A surface that mixes charged side chains, aromatic rings and the backbone of a β-strand makes conflicting demands on a binder. Charges need partners to make up for the water they lose, rings need nonpolar cover, and backbone groups need hydrogen bonds at the right distance and angle. The site considered here, on a DksA C4-type domain-containing protein from Comamonas aquatica, has all of these features, and the binder is a nanobody. All structures and binding outcomes below are computed predictions, not laboratory measurements.

Target sequence: MSAPLHPLLEDVQLECRNGWYNIVRVLCEQLQDQADRFGAPEPKVLEVKEKYGTLHFYANQCSQTQYALIELAEELSAHTCEVCGKAATLRRFGWLQTLCEEHAEDAGTC

Starting nanobody: QVQLVESGGGLVQPGGSLRLSCAASGSIIIVLDAGWYRQAPGKQRELVAHITSGGETGYADSVKGRFTISRDNAKNTVYLQMNSLKPEDTAVYYCNEDIRIRPSGGGGVLSSYESWGQGTQVTVSS

Residues are numbered sequentially along each chain, without an antibody numbering scheme. The nanobody's CDR3 runs along the target strand around Y58 and A59 and reaches the helix bearing Y67. Its CDR1, CDR2 and framework gather around the target's Y52 and W95. Every change is made in the nanobody, and each mutant is built on, and compared with, the best design so far.

The first mutant is L110I, in CDR3. L110 forms backbone hydrogen bonds with the target's Q61 and C62 and rests against Q64 and Y67. The change is predicted to be advantageous. Isoleucine keeps these interactions and also packs against C62, and its β-branched shape may suit an extended backbone. I110 is carried forward.

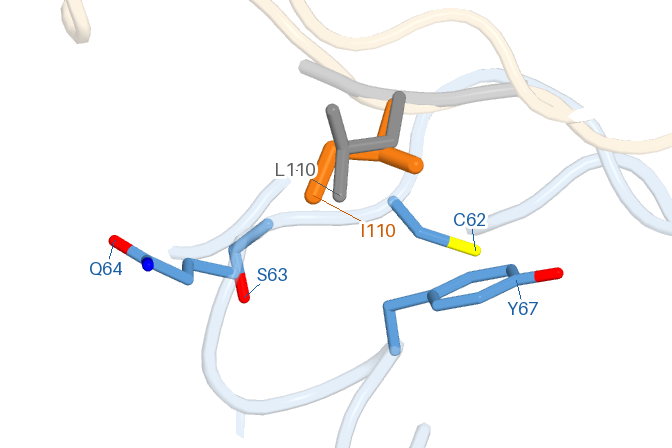
L110I beside target residues C62, S63, Q64 and Y67, with the old side chain in gray, the new one in orange and the target in blue. Each close-up shows one of several predicted models, with close polar atoms joined by dashes; only those that persist from model to model count as bonds in the text.

D33A/Y59G/N96T alters all three CDRs. D33 lies against the target's Y52 and hydrogen-bonds to H56, Y59 only grazes the target's G94 and W95, and N96 hydrogen-bonds to its K51. Predicted affinity is far lower, and no reliable binding pose emerges. Lost polar contacts or a backbone loosened by glycine could be responsible, but the effects cannot be separated.

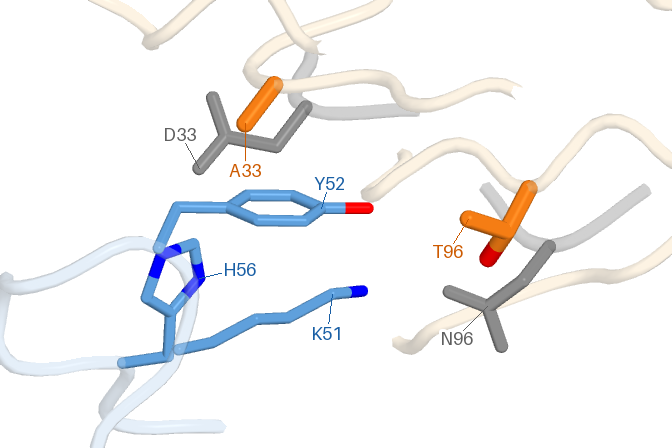
D33A and N96T with the target's K51, Y52 and H56.

In H50W/D98E/S112T, each side chain grows. H50 in CDR2 sits against the target's Y52, W95 and L96. In CDR3, D98 forms a salt bridge with the target's K51 and hydrogen bonds with H56 and Y58, while S112 bonds to the backbone of A59 and touches Y67. This mutant is predicted to bind more weakly. W50 loses W95, and T112 trades Y67 for Y58. E98 loses the salt bridge and approaches the target's E74, a like charge. Even conservative changes can apparently put a group in the wrong place.

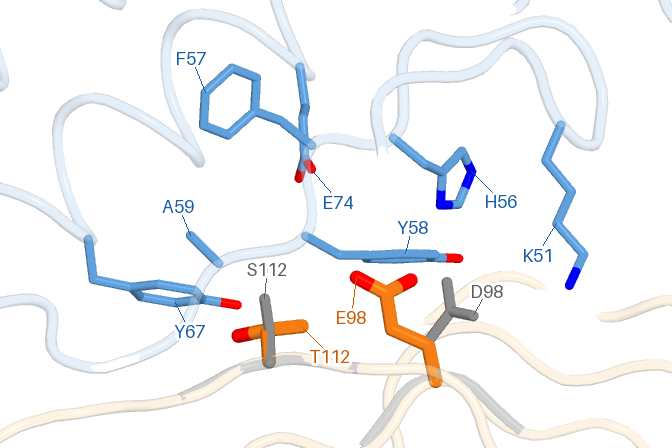
S112T and D98E among target residues K51, H56, F57, Y58, A59, Y67 and E74.

S111K replaces a CDR3 serine that touches and hydrogen-bonds to the target's N60. Predicted affinity decreases. The lysine finds no lasting partner, and neighboring I110 loses its backbone bond to the target's Q61. The short hydroxyl side chain probably helps hold this stretch of loop against the strand.

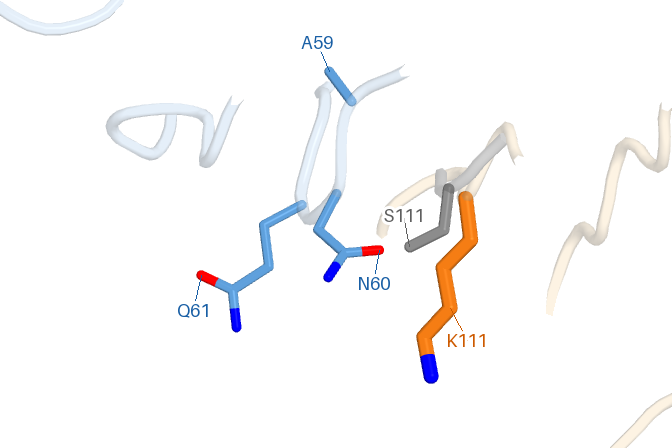
S111K next to the target's A59, N60 and Q61.

D98E/I110G/E114D lies wholly in CDR3. D98 pairs with the target's K51, and I110 packs against C62, Q64 and Y67. E114 rests on the target's Y58 and forms salt bridges with K49 and K51, despite the like charge of E47 nearby. The combination is predicted to be severely damaging, leaving no credible pose. Both acids keep their charge but alter their reach, which may upset the lysine pairing, while glycine removes packing and adds flexibility.

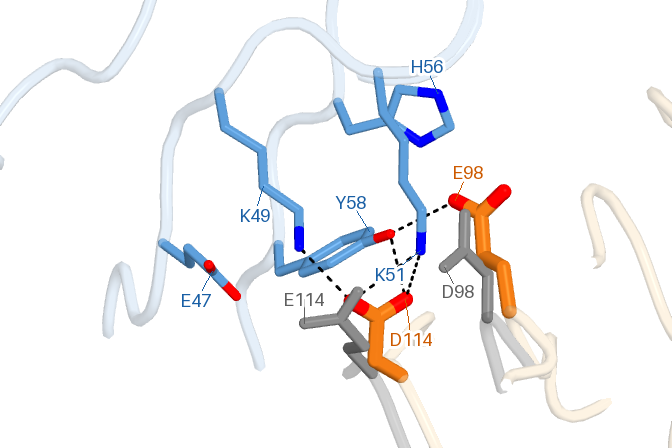
E114D and D98E with target residues E47, K49, K51, H56 and Y58.

D98P changes only the aspartate that links the target's K51, H56 and Y58. The mutant is predicted to bind much more weakly, and its placement on the target becomes uncertain. Proline has no carboxylate, lacks a backbone NH and restricts the chain's shape, so either lost bonds or a distorted CDR3 could explain the result.

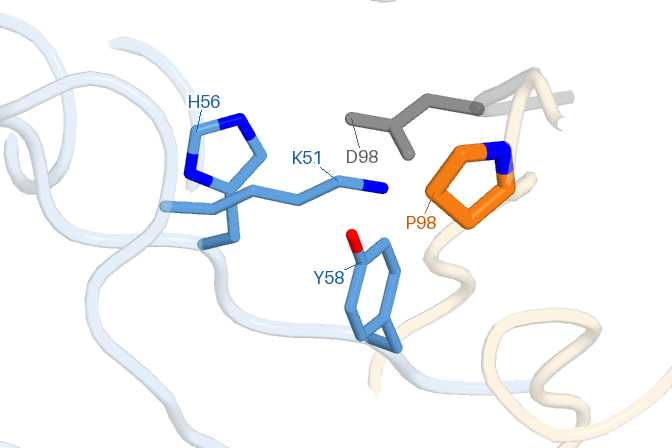
D98P and the target's K51, H56 and Y58.

Y59R/N96T/E114Q combines a change at the lightly engaged Y59 with changes to N96 and E114, both partners of the target's K51. Predicted affinity falls sharply, with no dependable pose to inspect. Glutamine is about the size of glutamate but cannot form salt bridges. Poorer compensation of the target's lysines is thus a plausible cause, though the new arginine may also contribute.

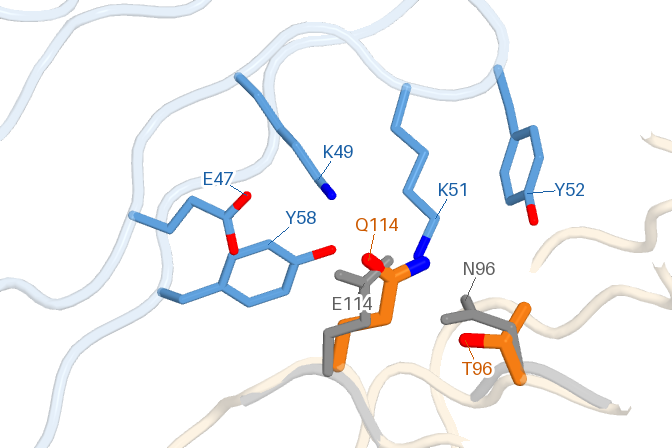
E114Q and N96T near target residues E47, K49, K51, Y52 and Y58.

S112D puts a charge in place of the serine that bonds to the target's A59 backbone and touches Y67. Predicted affinity is lower. The aspartate hydrogen-bonds to Y67, and the nanobody's V109 gains contact with the target's C62. However, the bonds to A59 disappear, as does the backbone bond from I110 to the target's Q61. The new contacts seem a poor exchange for strand pairing.

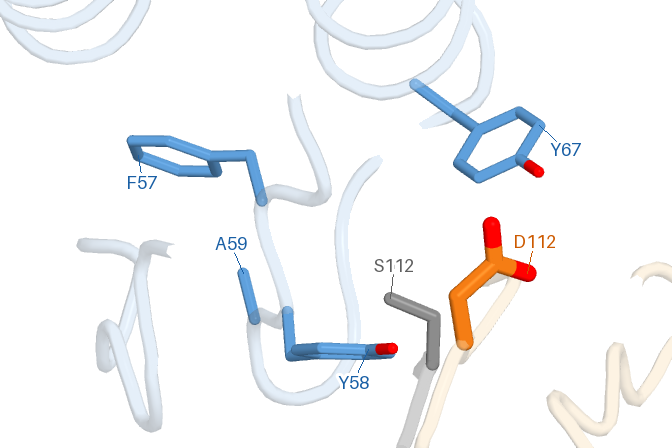
S112D with the target's F57, Y58, A59 and Y67.

D33H/D98I/S112A replaces D33 and D98, which both hydrogen-bond to the target's H56, along with the serine beside its A59. These changes are predicted to be damaging. The nanobody shifts, leaving H33 and A112 without stable contacts and I98 against the target's Y52. The nanobody's Y37, N96 and R100 also lose their interactions with the target's Y52, K51 and Y67, respectively. The replaced polar groups may together set the binding orientation.

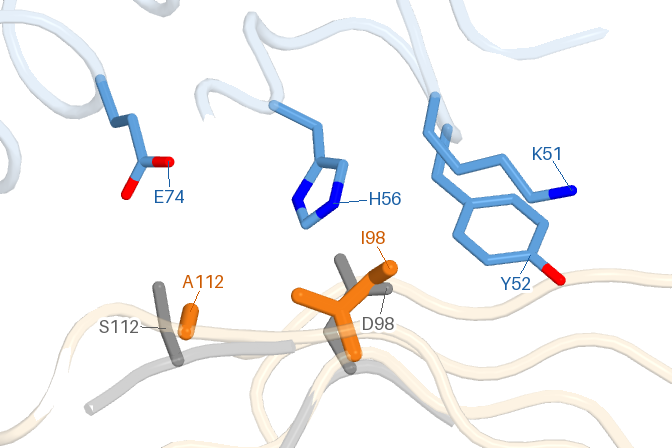
S112A and D98I with target residues K51, Y52, H56 and E74.

Y59M exchanges the CDR2 tyrosine that brushes the target's G94 and W95 for a flexible nonpolar side chain. It is predicted to be tolerated, with essentially no change in affinity. Methionine makes the same glancing contact, suggesting that the ring adds little to the interface. With no gain, Y59 stays.

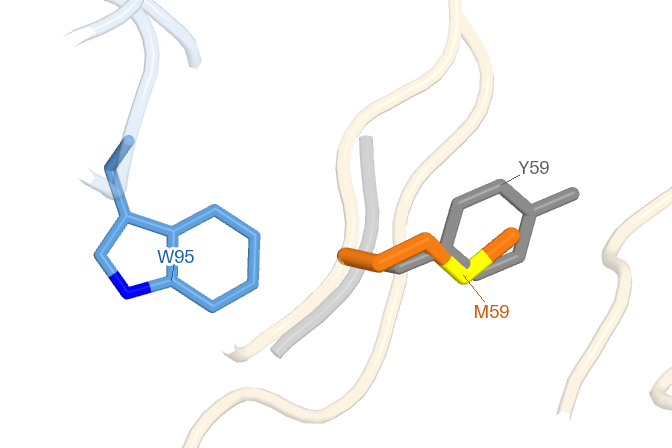
Y59M beside the target's W95.

D33G/T57L/N96V removes polar side chains from all three CDRs. D33 contacts the target's Y52 and H56, T57 bonds through its backbone to R92, and N96 bonds to K51. Predicted affinity decreases greatly, and the complex has no well-defined pose. Leucine could in principle keep a backbone bond, so suspicion falls more on positions 33 and 96, although neither is changed alone.

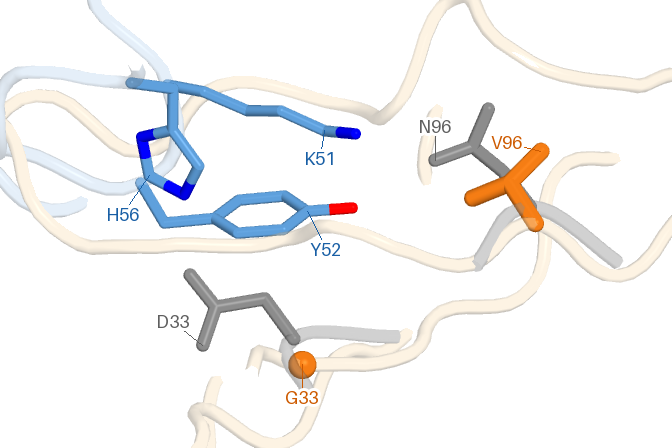
D33G and N96V with the target's K51, Y52 and H56.

I110Y introduces a ring where isoleucine packs against the target's C62, Q64 and Y67 and pairs with the backbone of Q61 and C62. Predicted affinity is about the same. Tyrosine preserves the backbone bonds and swaps packing on C62 for S63. There appears to be room for bulk here but little reward for it, and I110 is retained.

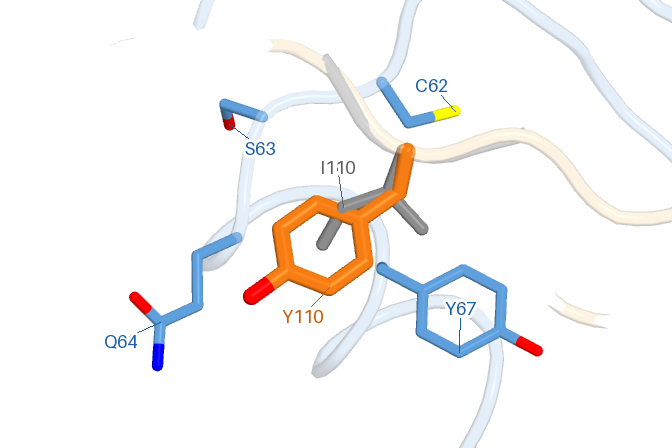
I110Y alongside target residues C62, S63, Q64 and Y67.

I110E replaces the same isoleucine, and its nonpolar contact with the target's C62, Q64 and Y67, with an acid. This change is predicted to be tolerated, without improving binding. The packing is lost, but the backbone bonds to Q61 and C62 persist, so in this setting they may matter more than the side chain. Isoleucine again stays.

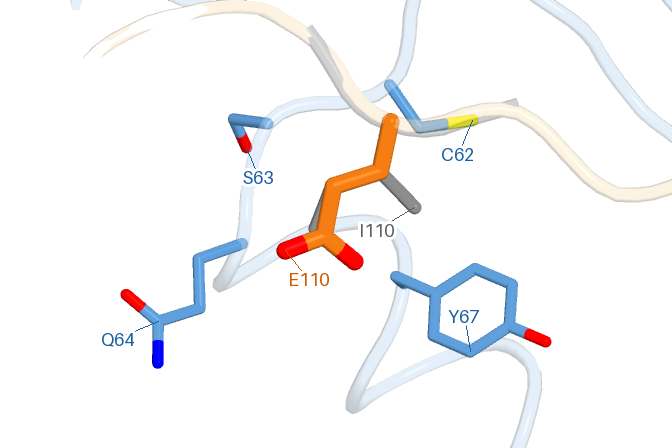
I110E with the target's C62, S63, Q64 and Y67.

S112Y places a large aromatic residue where serine bonds to the target's A59 and touches Y67. The mutant is predicted to bind far more tightly. Tyrosine keeps the backbone pairing with A59, packs against the target's F57, Y58, Y67, I70 and E74, and hydrogen-bonds to E74. It seems to fill a largely nonpolar space between strand and helix, with a polar partner for its hydroxyl. Threonine, aspartate and alanine lack the size to do this. Y112 joins I110 in the best design so far.

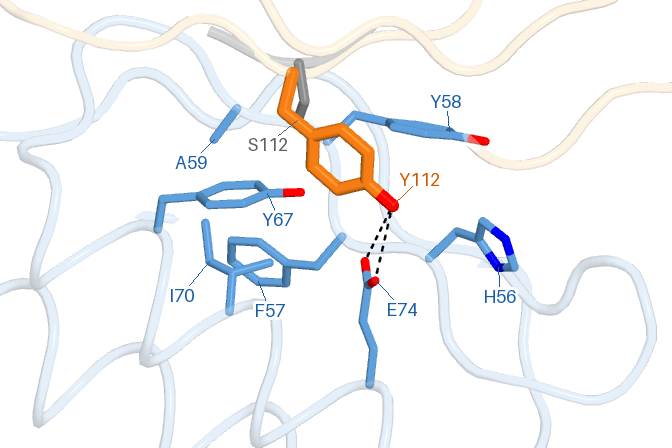
S112Y among target residues H56, F57, Y58, A59, Y67, I70 and E74.

I28F/H50F/R100V makes a change in each CDR. I28 has no persistent contact with the target, H50 lies against its Y52, W95 and L96, and R100 touches Y67 and forms a salt bridge with E71. Predicted affinity increases. F28 remains unengaged, F50 keeps the histidine's packing partners, and V100 holds on to Y67 without the salt bridge. The nanobody's T52 also comes into contact with the target's Y52. A nonpolar ring close to histidine in size may suit this hydrophobic patch, but no single change can be credited. All three are carried forward.

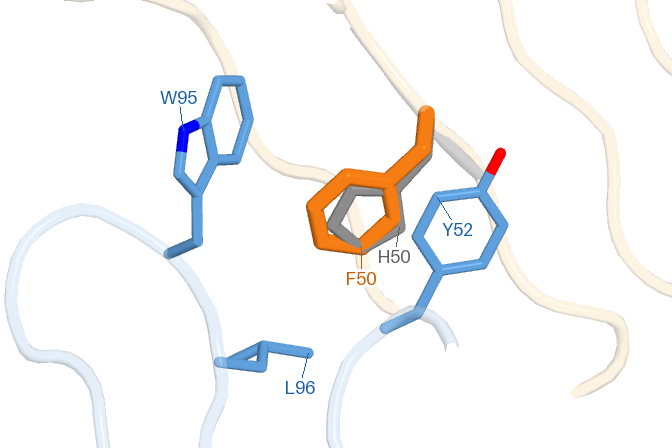
H50F against the target's Y52, W95 and L96.

In A34S/F50L/D98H, the CDR1 alanine scarcely reaches the target's Y52, F50 packs against Y52, W95 and L96, and D98 engages K51, H56 and Y58. Predicted affinity is much lower, and no trustworthy pose is found. Histidine cannot supply a negative charge for K51, and leucine lacks a flat aromatic face. Either could contribute, and the serine cannot be ruled out.

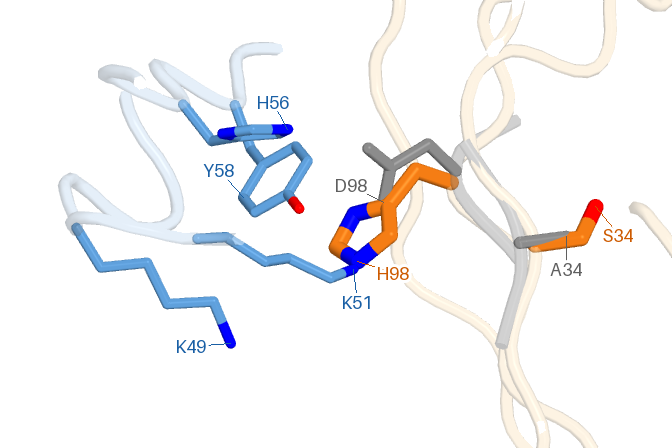
D98H and A34S with target residues K49, K51, H56 and Y58.

I110E now appears in a design containing Y112, F28, F50 and V100, where isoleucine still packs against the target's C62, Q64 and Y67. This time the change is predicted to be damaging, and it is not kept. Glutamate retains the backbone bonds and touches Q64 and Y67, losing only the packing on C62. The contacts do not readily explain the difference from the earlier neutral result, a reminder that tolerance in one background need not transfer to another.

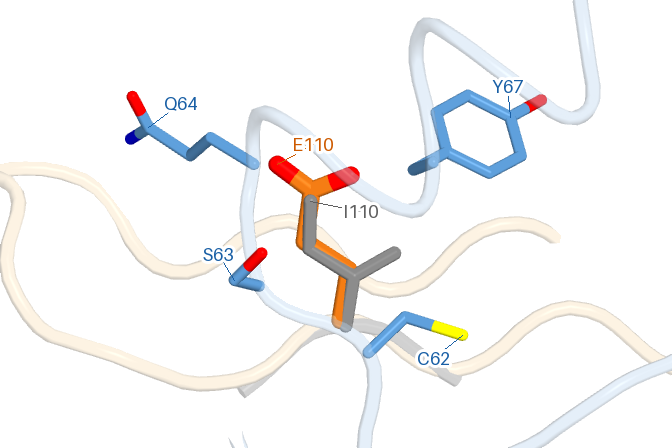
I110E near target residues C62, S63, Q64 and Y67.

The best design overall is I28F/H50F/R100V/L110I/S112Y. It is predicted to bind far more tightly than the starting nanobody, and its interface is modelled with confidence.

Final nanobody: QVQLVESGGGLVQPGGSLRLSCAASGSFIIVLDAGWYRQAPGKQRELVAFITSGGETGYADSVKGRFTISRDNAKNTVYLQMNSLKPEDTAVYYCNEDIVIRPSGGGGVISYYESWGQGTQVTVSS

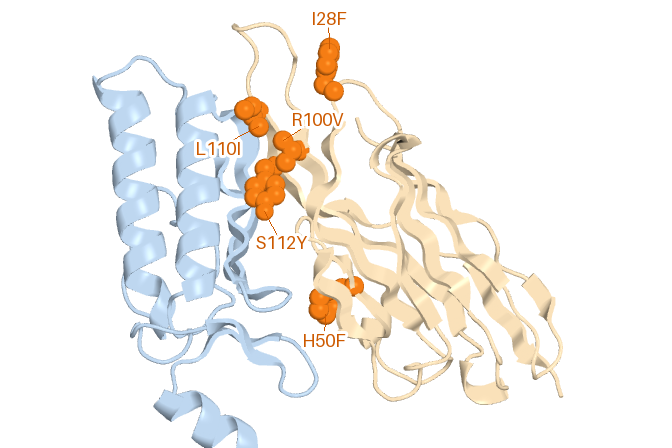
The whole final complex, with the target in pale blue, the nanobody in pale orange and the side chains that differ from the start as orange spheres.

Against this target, the predictions favor a CDR3 that pairs its backbone with the target's A59, Q61 and C62 and places a tyrosine at 112, between strand and helix and within reach of E74. Serine at 111 supports this arrangement through the target's N60. Isoleucine is the preferred choice at 110, although tyrosine performs similarly in the one background tried.

The predictions also favor keeping the nanobody's D98 and E114 opposite the target's lysines, with N96 and D33 bonding to K51 and H56, respectively. Every mutant that alters one of these is predicted to bind more weakly, though only position 98 is changed alone. The target's Y52, W95 and L96 are well matched by phenylalanine at 50, which comes with V100 and F28 and has no separate test. Framework residues Y37, L47 and A60, and the pairing of E56 with the target's R92, remain unchanged throughout.

The changes to avoid are proline at 98, lysine at 111, aspartate at 112 and, in the improved design, glutamate at 110. More broadly, the predictions favor filling the space beside the target's helix while preserving the backbone pairing and the charge and reach of the acids that face K49 and K51.